# Reading a nanobody interface with PH0828

The starting design is a nanobody that rests its three CDR loops and part of its framework against PH0828, a putative gamma-glutamylcyclotransferase from Archaea.

Target sequence: MSYKEKSVRIAVYGTLRKGKPLHWYLKGAKFLGEDWIEGYQLYFEYLPYAVKGKGKLKVEVYEVDKETFERINEIEIGTGYRLVEVSTKFGKAFLWEWGSKPRGKRIKSGDFDEIR

Starting design: ELQLVESGGGLVQAGGSLTVSCAASGRTSSLKVIGWSRQAPGKERELVAGILANGEIHYADTVKGRFTISRDNAKNTLYLQMNSLKPEDTAMYYCAAVIRNRNGPLEEYWGQGTQVTVSG

The predicted pose of the binder on its target:
């Protein structure tokens, strides 16, 4: 199934979520749904930081084409996030975690939508 | 720090036109997206129109063909020209931007909003 290999599943928790400014980069992507993933803590200072730790994280899961994935990855890697794979109820998905000390305050709920 | 200030909102009759503006001041290097969102009473905030870093322009399906987003880089000002307005377009209109400062993370900024009310 050659064209099955052209889509990439991603899980987003921050500025790429519905209603957030970067969400335009996901125009045309297939929304699969929302999920909670374990093993992450969410911090916020101007932008959200998902770091490994005891906690949960609210995500939106999308299927995107290769071009969309590459554009998002360039933005996220250039900012300092790192690409990892996580399990979701929709299958494995890529996520951009913060691999360093997070900035700002902890969002205990794990849901970035609670910020504005 | 980036400051965004919207203006130009007001009351307009259905079928009319209105342009809202967003003046940006402060650091604006490496802009990733700038655009308009809106929030009607009792509803979630929704994206209206946006300009990506590469200049691509996108519109929500509900406003496509009626609204035009544009940017004047010399004045550091973003515009939303709204034509054929409907009562359903009544909302607080917000300007928002995501920038990357040199060697830093992305930073998300929002204005305070400007009210657009469409009667009739």
């Amino acid at each position: 199934m050659s064209y099955k290999e052209k889509s990439v599943r991603i899980a987003v928790y921050g500025t790429l979520r519905k209603g957030k400014p970067l969400h335009w980069y996901l125009k045309g992507a297939k929304f699969l749904g929302e999920d909670w993933i374990e093993g992450y803590q969410l911090y916020f200072e101007y932008l959200p930081y998902a770091v490994k730790g005891k906690g949960k994280l609210k995500v939106e899961v999308y299927e995107v084409d290769k071009e969309t994935f590459e554009r998002i990855n360039e933005i996220e890697i250039g900012t300092g996030y790192r690409l990892v794979e996580v399990s979701t109820k929709f299958g494995k998905a890529f996520l951009w975690e913060w691999g360093s000390k997070p900035r700002g305050k902890r969002i205990k709920s794990g849901d970035f939508d609670e910020i504005r | 720090e980036l400051q965004l200030v919207e203006s130009g909102g007001g009351l307009v009759q259905a079928g009319g036109s209105l342009t809202v503006s967003c003046a940006a001041s402060g650091r604006t290097s490496s802009l990733k997206v700038i655009g308009w969102s809106r929030q009607a009473p009792g509803k979630e905030r929704e994206l209206v129109a946006g300009i990506l870093a590469n200049g691509e322009i996108h519109y929500a399906d509900t406003v496509k063909g009626r609204f035009t987003i544009s940017r004047d880089n010399a004045k550091n000002t973003l515009y939303l020209q709204m034509n054929s307005l409907k009562p359903e377009d009544t909302a607080m209109y917000y300007c928002a931007a995501v920038i990357r400062n040199r060697n830093g993370p992305l930073e998300e900024y929002w204005g305070q909003g400007t009210q657009v009310t469409v009667s009739g």

Numbering runs sequentially along each chain, without an antibody scheme. CDR1 and CDR2 meet the helical stretch from target Pro21 to Tyr25, and CDR2 also reaches target Lys27 and Arg71. CDR3 spreads from target Pro21 to Tyr46, Leu47 and Ile75.

All structures and outcomes here come from computational prediction, so real binding may differ. Each candidate is compared with the parent sequence, the best design up to that point.

## CDR1, CDR2 and CDR3 against the target helices

What does isoleucine do in place of Lys32, a CDR1 residue whose backbone hydrogen-bonds to target Tyr25?

Result: The substitution is predicted to strengthen binding and joins the parent sequence. Ile32 keeps the backbone bond and nestles against target Leu22, Tyr25 and Ile75. This nonpolar patch probably suits a branched hydrocarbon better than a charged side chain.

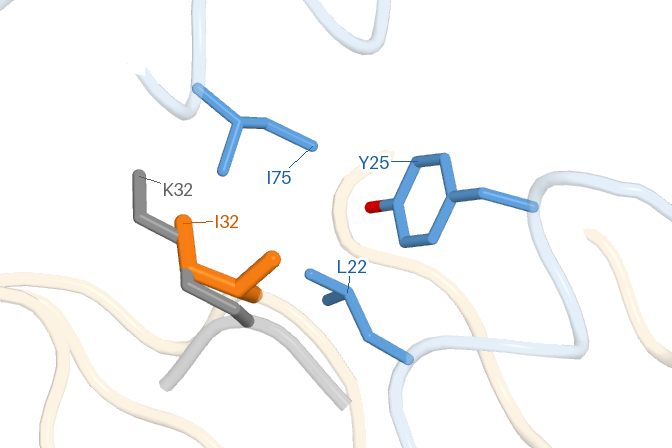
Isoleucine (orange) in place of Lys32 (gray), with target Leu22, Tyr25 and Ile75 (blue). Each close-up shows one of several predicted models, with close polar atoms joined by dashes; the description keeps to bonds found in a majority of the models.

The backbone of binder Tyr59 bonds to target Lys27, while binder Leu106 touches target Leu47 and Ile75. What follows from histidine in place of Tyr59 and glutamine in place of Leu106?

Result: Predicted binding is essentially unchanged, and the parent sequence stays. His59 keeps the backbone bond, which needs no particular side chain. Gln106 loses target Leu47 but still meets Ile75, perhaps enough to stand in for leucine.

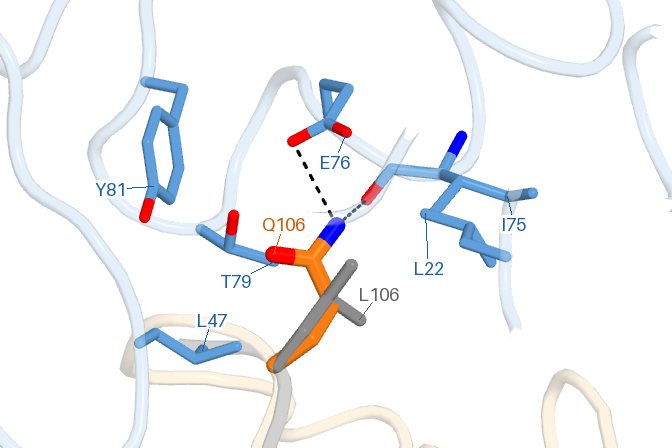
Glutamine in place of Leu106, among target residues including Leu47 and Ile75.

Binder His58 lies against target Trp24 and Lys27. Binder Arg100 bonds to the backbone of target Glu74 and Ile75 and touches Ile75 and Thr79. How do phenylalanine in place of His58 and asparagine in place of Arg100 fare?

Result: The candidate scores far below the parent sequence and cannot be placed reliably on the target. Asparagine may be too short to make arginine's bonds, but either substitution could be responsible.

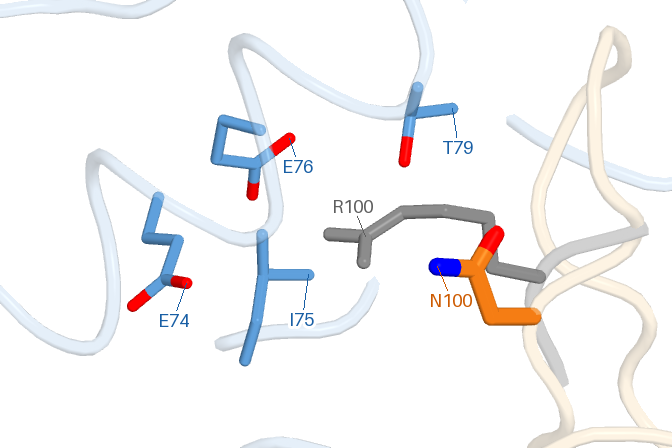
Asparagine in place of Arg100, with target Glu74, Ile75, Glu76 and Thr79.

What about glutamine in place of Leu52, which leans on target Tyr25?

Result: Predicted binding is greatly reduced, and no dependable binding pose emerges. A polar amide is probably a poor replacement for leucine's nonpolar surface against the aromatic ring.

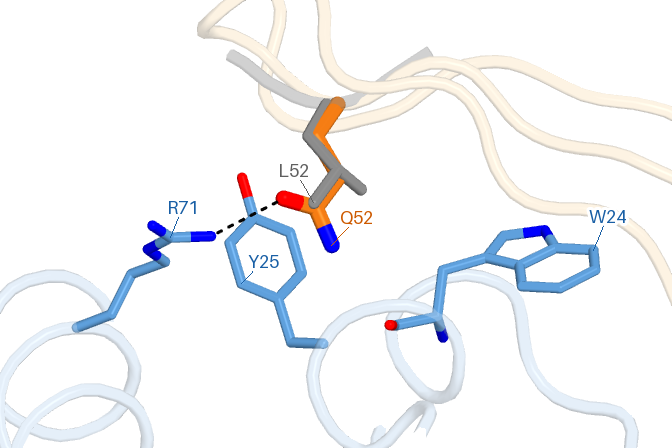
Glutamine in place of Leu52, with target Trp24, Tyr25 and Arg71.

Binder Ala53 bonds through its backbone to target Tyr25, and binder Asn54 only grazes target Arg71. What happens with serine in place of Ala53 and aspartate in place of Asn54?

Result: The pair is computed to be favorable, and both are carried forward. Ser53 adds a side-chain hydrogen bond to target Tyr25, and Asp54 forms a salt bridge with target Arg71. Both plausibly help, though their contributions cannot be separated.

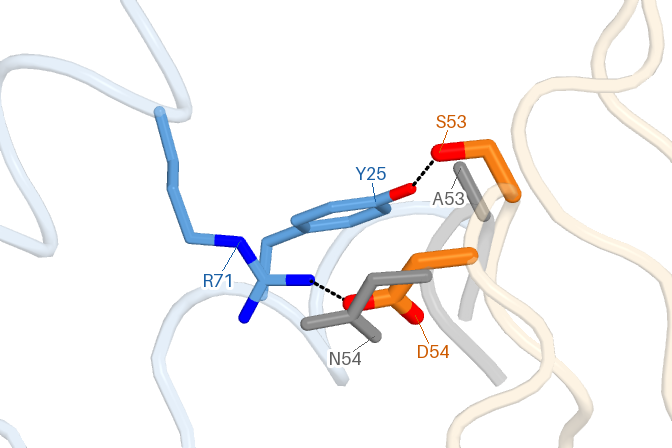
Serine in place of Ala53 and aspartate in place of Asn54, with target Tyr25 and Arg71.

## Across the interface, from target Tyr25 to Arg116

Binder Ile32 sits against target Leu22, Tyr25 and Ile75. Binder Glu108 touches target Pro21, pairs backbones with Tyr46 and forms a salt bridge with Arg116. What comes of asparagine in place of Ile32 and valine in place of Glu108?

Result: This candidate is predicted to bind worse. Asn32 hydrogen-bonds to target Tyr25 but gives up the nonpolar contacts. Val108 keeps the backbone pairing and touches target Thr15, without the salt bridge. Either loss could explain the decline.

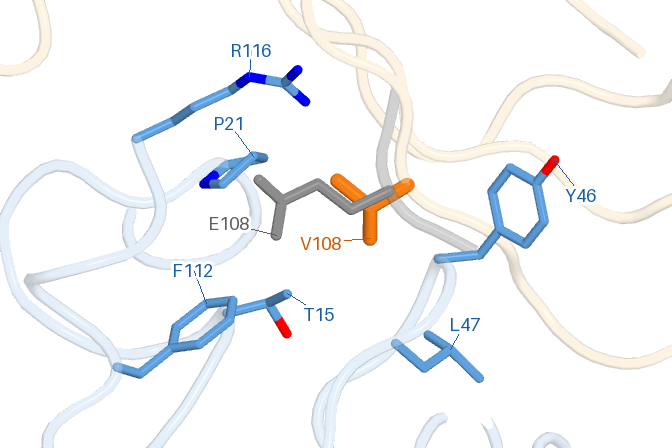
Valine in place of Glu108, with target residues including Thr15, Tyr46 and Arg116.

Binder Pro105 rests on target Trp98. How does serine in place of Pro105 fare alongside arginine in place of Ile32, the residue on the nonpolar patch?

Result: Together they are predicted to weaken binding sharply. Arg32 retains only the backbone bond to target Tyr25, and Ser105 leaves target Trp98, merely brushing Leu47 and Thr79. Lost nonpolar contact at both sites is a likely cause.

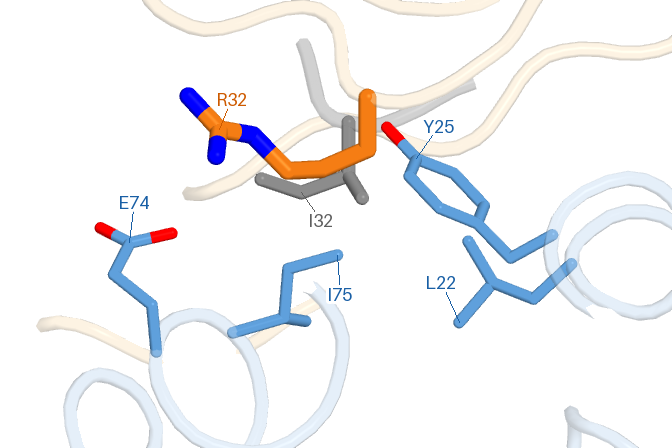
Arginine in place of Ile32, with target Leu22, Tyr25, Glu74 and Ile75.

Binder Asp54 and Glu108 pair with target Arg71 and Arg116, respectively. What is the effect of arginine in place of Asp54 and aspartate in place of Glu108?

Result: The combination is computed to be strongly unfavorable, and its placement is uncertain. Arg54 would face a like charge, and the shorter Asp108 might not reach its partner, but neither is tested alone.

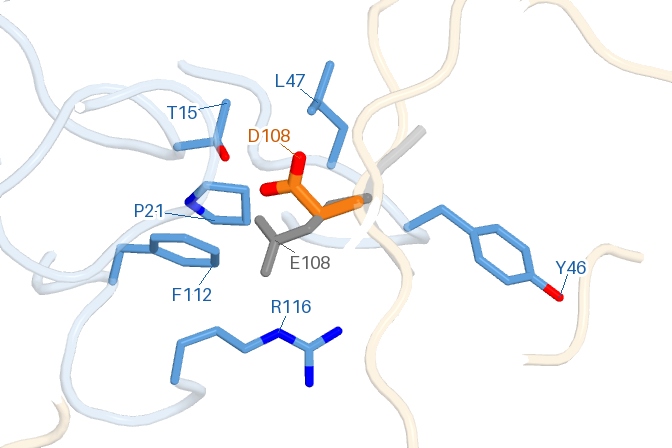
Aspartate in place of Glu108, overlaid on the parent's pose, with target residues including Thr15, Tyr46 and Arg116.

Binder Tyr59 makes its backbone bond to target Lys27, and binder Leu106 meets target Leu47 and Ile75. What of phenylalanine in place of Tyr59 and isoleucine in place of Leu106?

Result: Predicted binding is reduced. Both positions keep their contacts, but binder Pro105 parts from target Trp98, and binder Glu107 from target Tyr46. Isoleucine's different branching may shift CDR3, although the missing tyrosine hydroxyl could also matter.

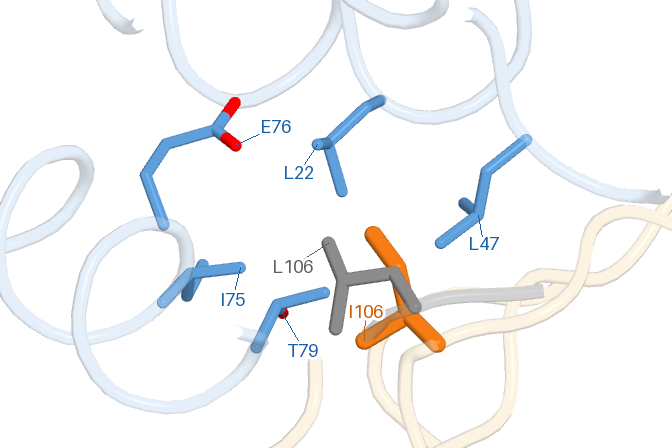
Isoleucine in place of Leu106, among target residues including Leu47 and Ile75.

## Around the target's aromatic side chains

Binder Ser53 bonds to target Tyr25 through both backbone and side chain. How does histidine do in place of Ser53?

Result: It scores below the parent sequence. His53 lies against target Tyr25 and hydrogen-bonds to it, but the backbone bond is gone. A small residue probably lets the loop approach more closely.

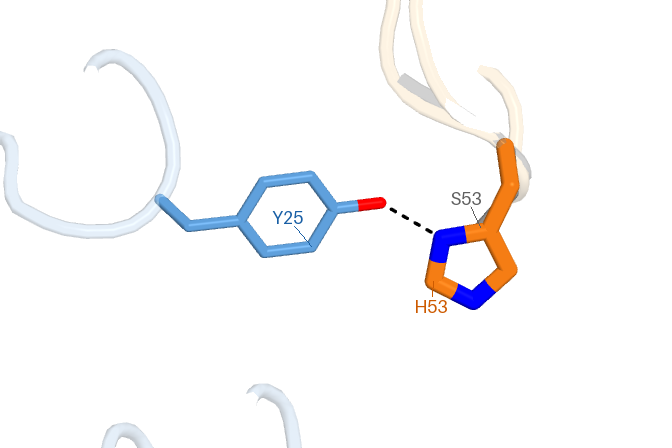
Histidine in place of Ser53, with target Tyr25.

What happens with leucine in place of Pro105, which touches target Trp98?

Result: Predicted binding is improved, and Leu105 enters the parent sequence. It touches the same tryptophan, so the contacts alone do not explain the gain. Leucine may cover the ring more fully or give the loop more freedom.

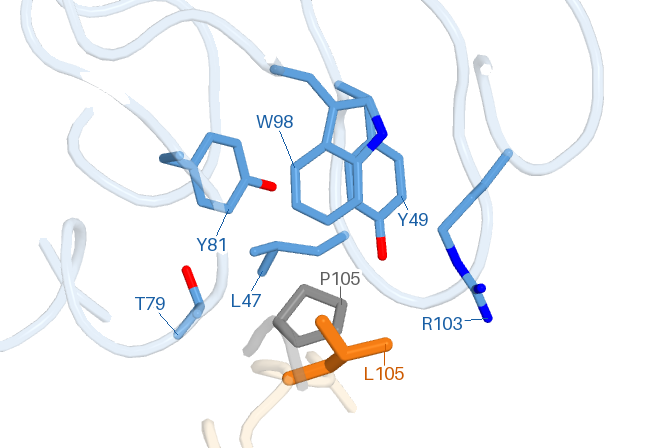
Leucine in place of Pro105, with target residues including Tyr49, Tyr81 and Trp98.

What does lysine do in place of His58, which lies against target Trp24 and Lys27?

Result: It is predicted to weaken binding. Lys58 keeps both contacts but brings positive charge near target Arg71, and binder Ile32 loses target Leu22. Repulsion and altered fit may both contribute.

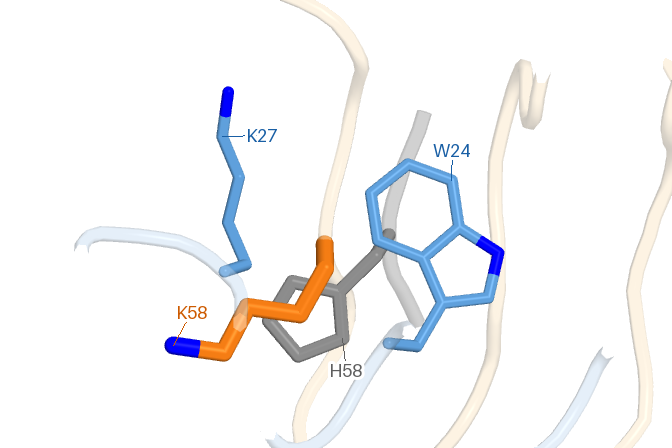
Lysine in place of His58, with target Trp24 and Lys27.

Binder Val33 rests on target Pro21 and Leu22. How does the similarly shaped threonine fare in place of Val33?

Result: The candidate is predicted to bind much worse. Thr33 keeps target Pro21 but loses Leu22. Exchanging a methyl for a hydroxyl probably puts a polar group where the target offers only nonpolar surface.

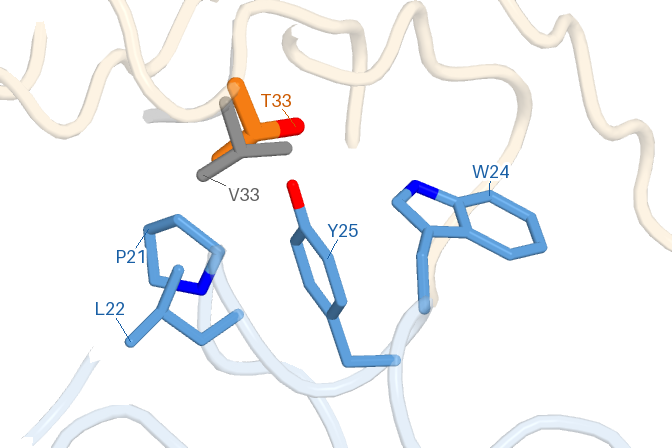
Threonine in place of Val33, with target Pro21, Leu22, Trp24 and Tyr25.

## The CDR3 surface and the CDR2 flank

What follows from histidine in place of Leu106, which contacts target Leu47 and Ile75?

Result: The substitution is computed to be very unfavorable. His106 only skims target Leu22, Leu47, Ile75 and Glu76. Since a candidate with glutamine here is tolerated, the rigid ring seems a likelier problem than polarity alone.

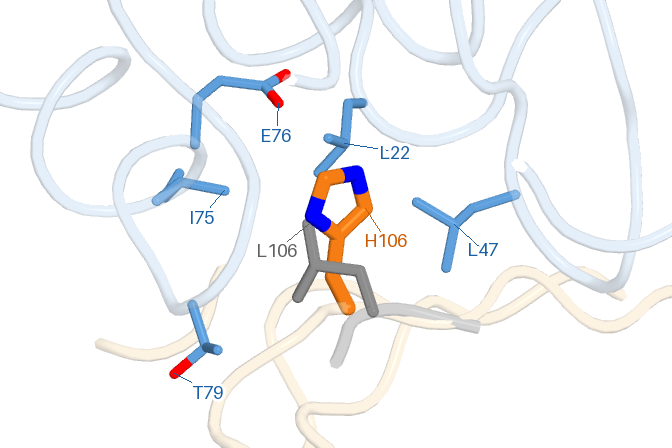
Histidine in place of Leu106, with target Leu22, Leu47, Ile75, Glu76 and Thr79.

What about glutamine in place of Arg100, which hydrogen-bonds to the backbone of target Ile75?

Result: Predicted binding is steeply reduced. Gln100 loses the bond and scarcely reaches target Gly78 and Thr79, while binder Ile32 and Leu106 both lose target Ile75. Arginine's long reach may hold the neighboring contacts in position.

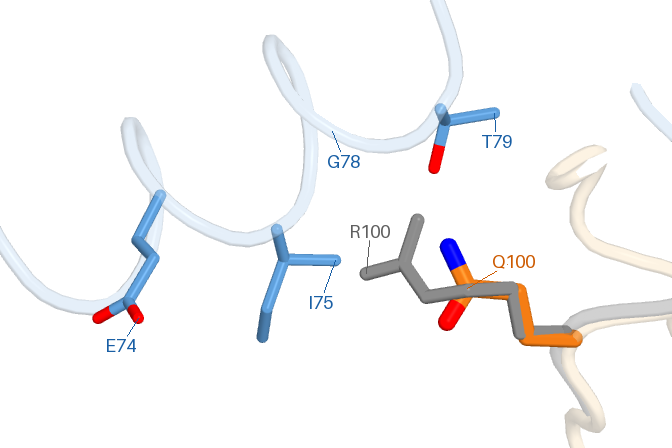
Glutamine in place of Arg100, with target Glu74, Ile75, Gly78 and Thr79.

Binder Val98 sits on target Pro21 and Leu22, and binder Leu105 on target Trp98. What do tryptophan in place of Val98 and aspartate in place of Leu105 do?

Result: The candidate scores far below the parent sequence, with no trustworthy pose. Tryptophan may crowd a site that fits valine, and aspartate would put charge against an aromatic surface. Either could account for the drop.

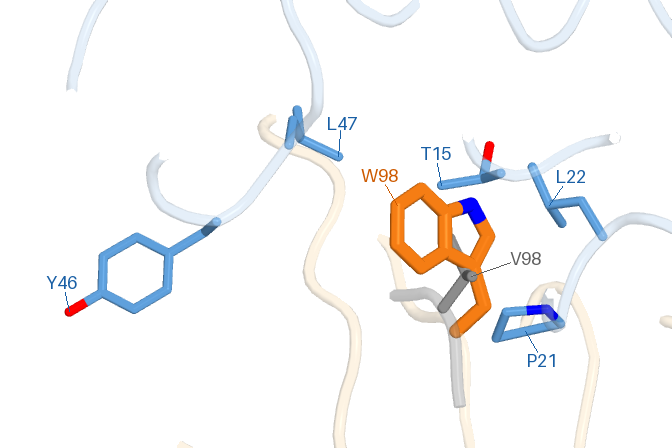
Tryptophan in place of binder Val98, with target residues including Pro21 and Leu22.

Binder Glu108 now engages target Thr15, Pro21, Tyr46 and Arg116, and binder Tyr109 lies against target Tyr46. How do proline in place of Glu108 and histidine in place of Tyr109 fare?

Result: The pair is predicted to weaken binding greatly. Pro108 touches target Tyr46 and Leu47, but the hydrogen bonds and salt bridge disappear, as fits a residue with neither a backbone NH nor a charge. His109 makes no lasting contact, so both substitutions may contribute.

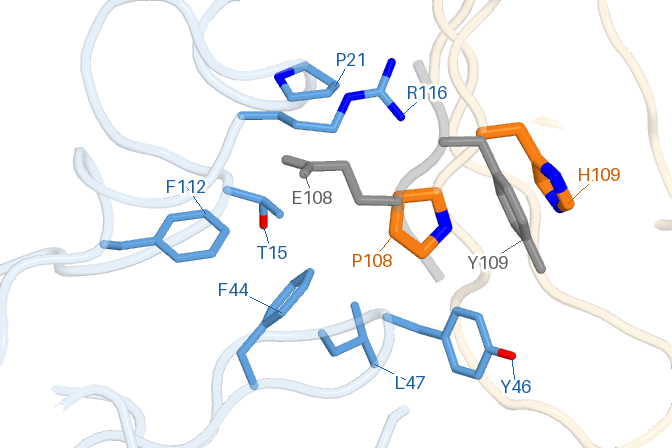
Proline in place of Glu108 and histidine in place of Tyr109, with target residues including Tyr46, Leu47 and Arg116.

What is the effect of leucine in place of His58, the neighbor of target Trp24 and Lys27?

Result: This candidate is predicted to bind worse. Leu58 keeps both contacts, yet binder Ile32 loses target Leu22 and binder Leu47 loses target Gly19, just as with lysine. Histidine's flat ring may seat this side of the nanobody better.

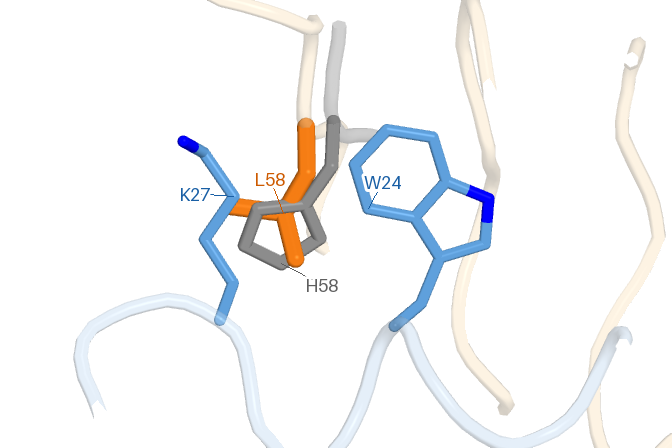
Leucine in place of His58, with target Trp24 and Lys27.

## The whole interface

The top-ranked design carries Ile32, Ser53, Asp54 and Leu105. It is predicted to bind far better than the starting design, with a confidently modelled interface.

Final design: ELQLVESGGGLVQAGGSLTVSCAASGRTSSLIVIGWSRQAPGKERELVAGILSDGEIHYADTVKGRFTISRDNAKNTLYLQMNSLKPEDTAMYYCAAVIRNRNGLLEEYWGQGTQVTVSG

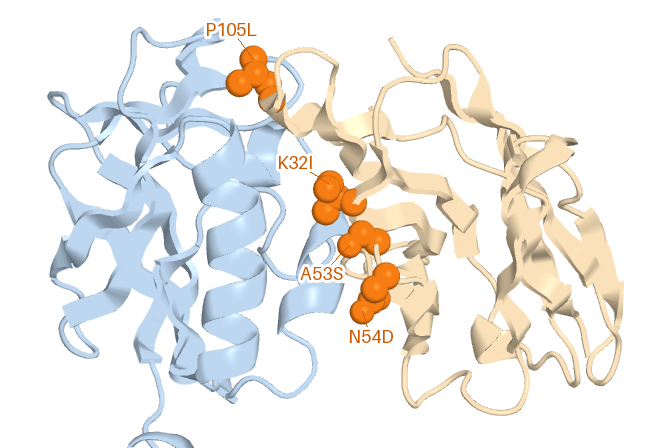
The final complex, with the target pale blue, the binder pale orange and side chains that differ from the start as orange spheres.

The predictions favor nonpolar binder residues over target Pro21, Leu22, Tyr25 and Ile75, namely Ile32, Val33, Leu52, Leu106 and probably Val98. They also favor binder Leu105 against target Trp98.

Around this core, they favor polar side chains of suitable reach and shape. Binder Arg100 bonds to the target backbone, a small Ser53 meets target Tyr25, and binder His58 lies beside target Trp24. Acidic binder Asp54 and Glu108 complement target Arg71 and Arg116, though their support comes only from paired substitutions.

The predictions argue against polar groups at binder positions 33 and 52, histidine at 53 or 106, lysine or leucine at 58, and a shorter side chain at 100. Less certainly, they also disfavor polar residues at 32 and substitutions that disturb those salt bridges.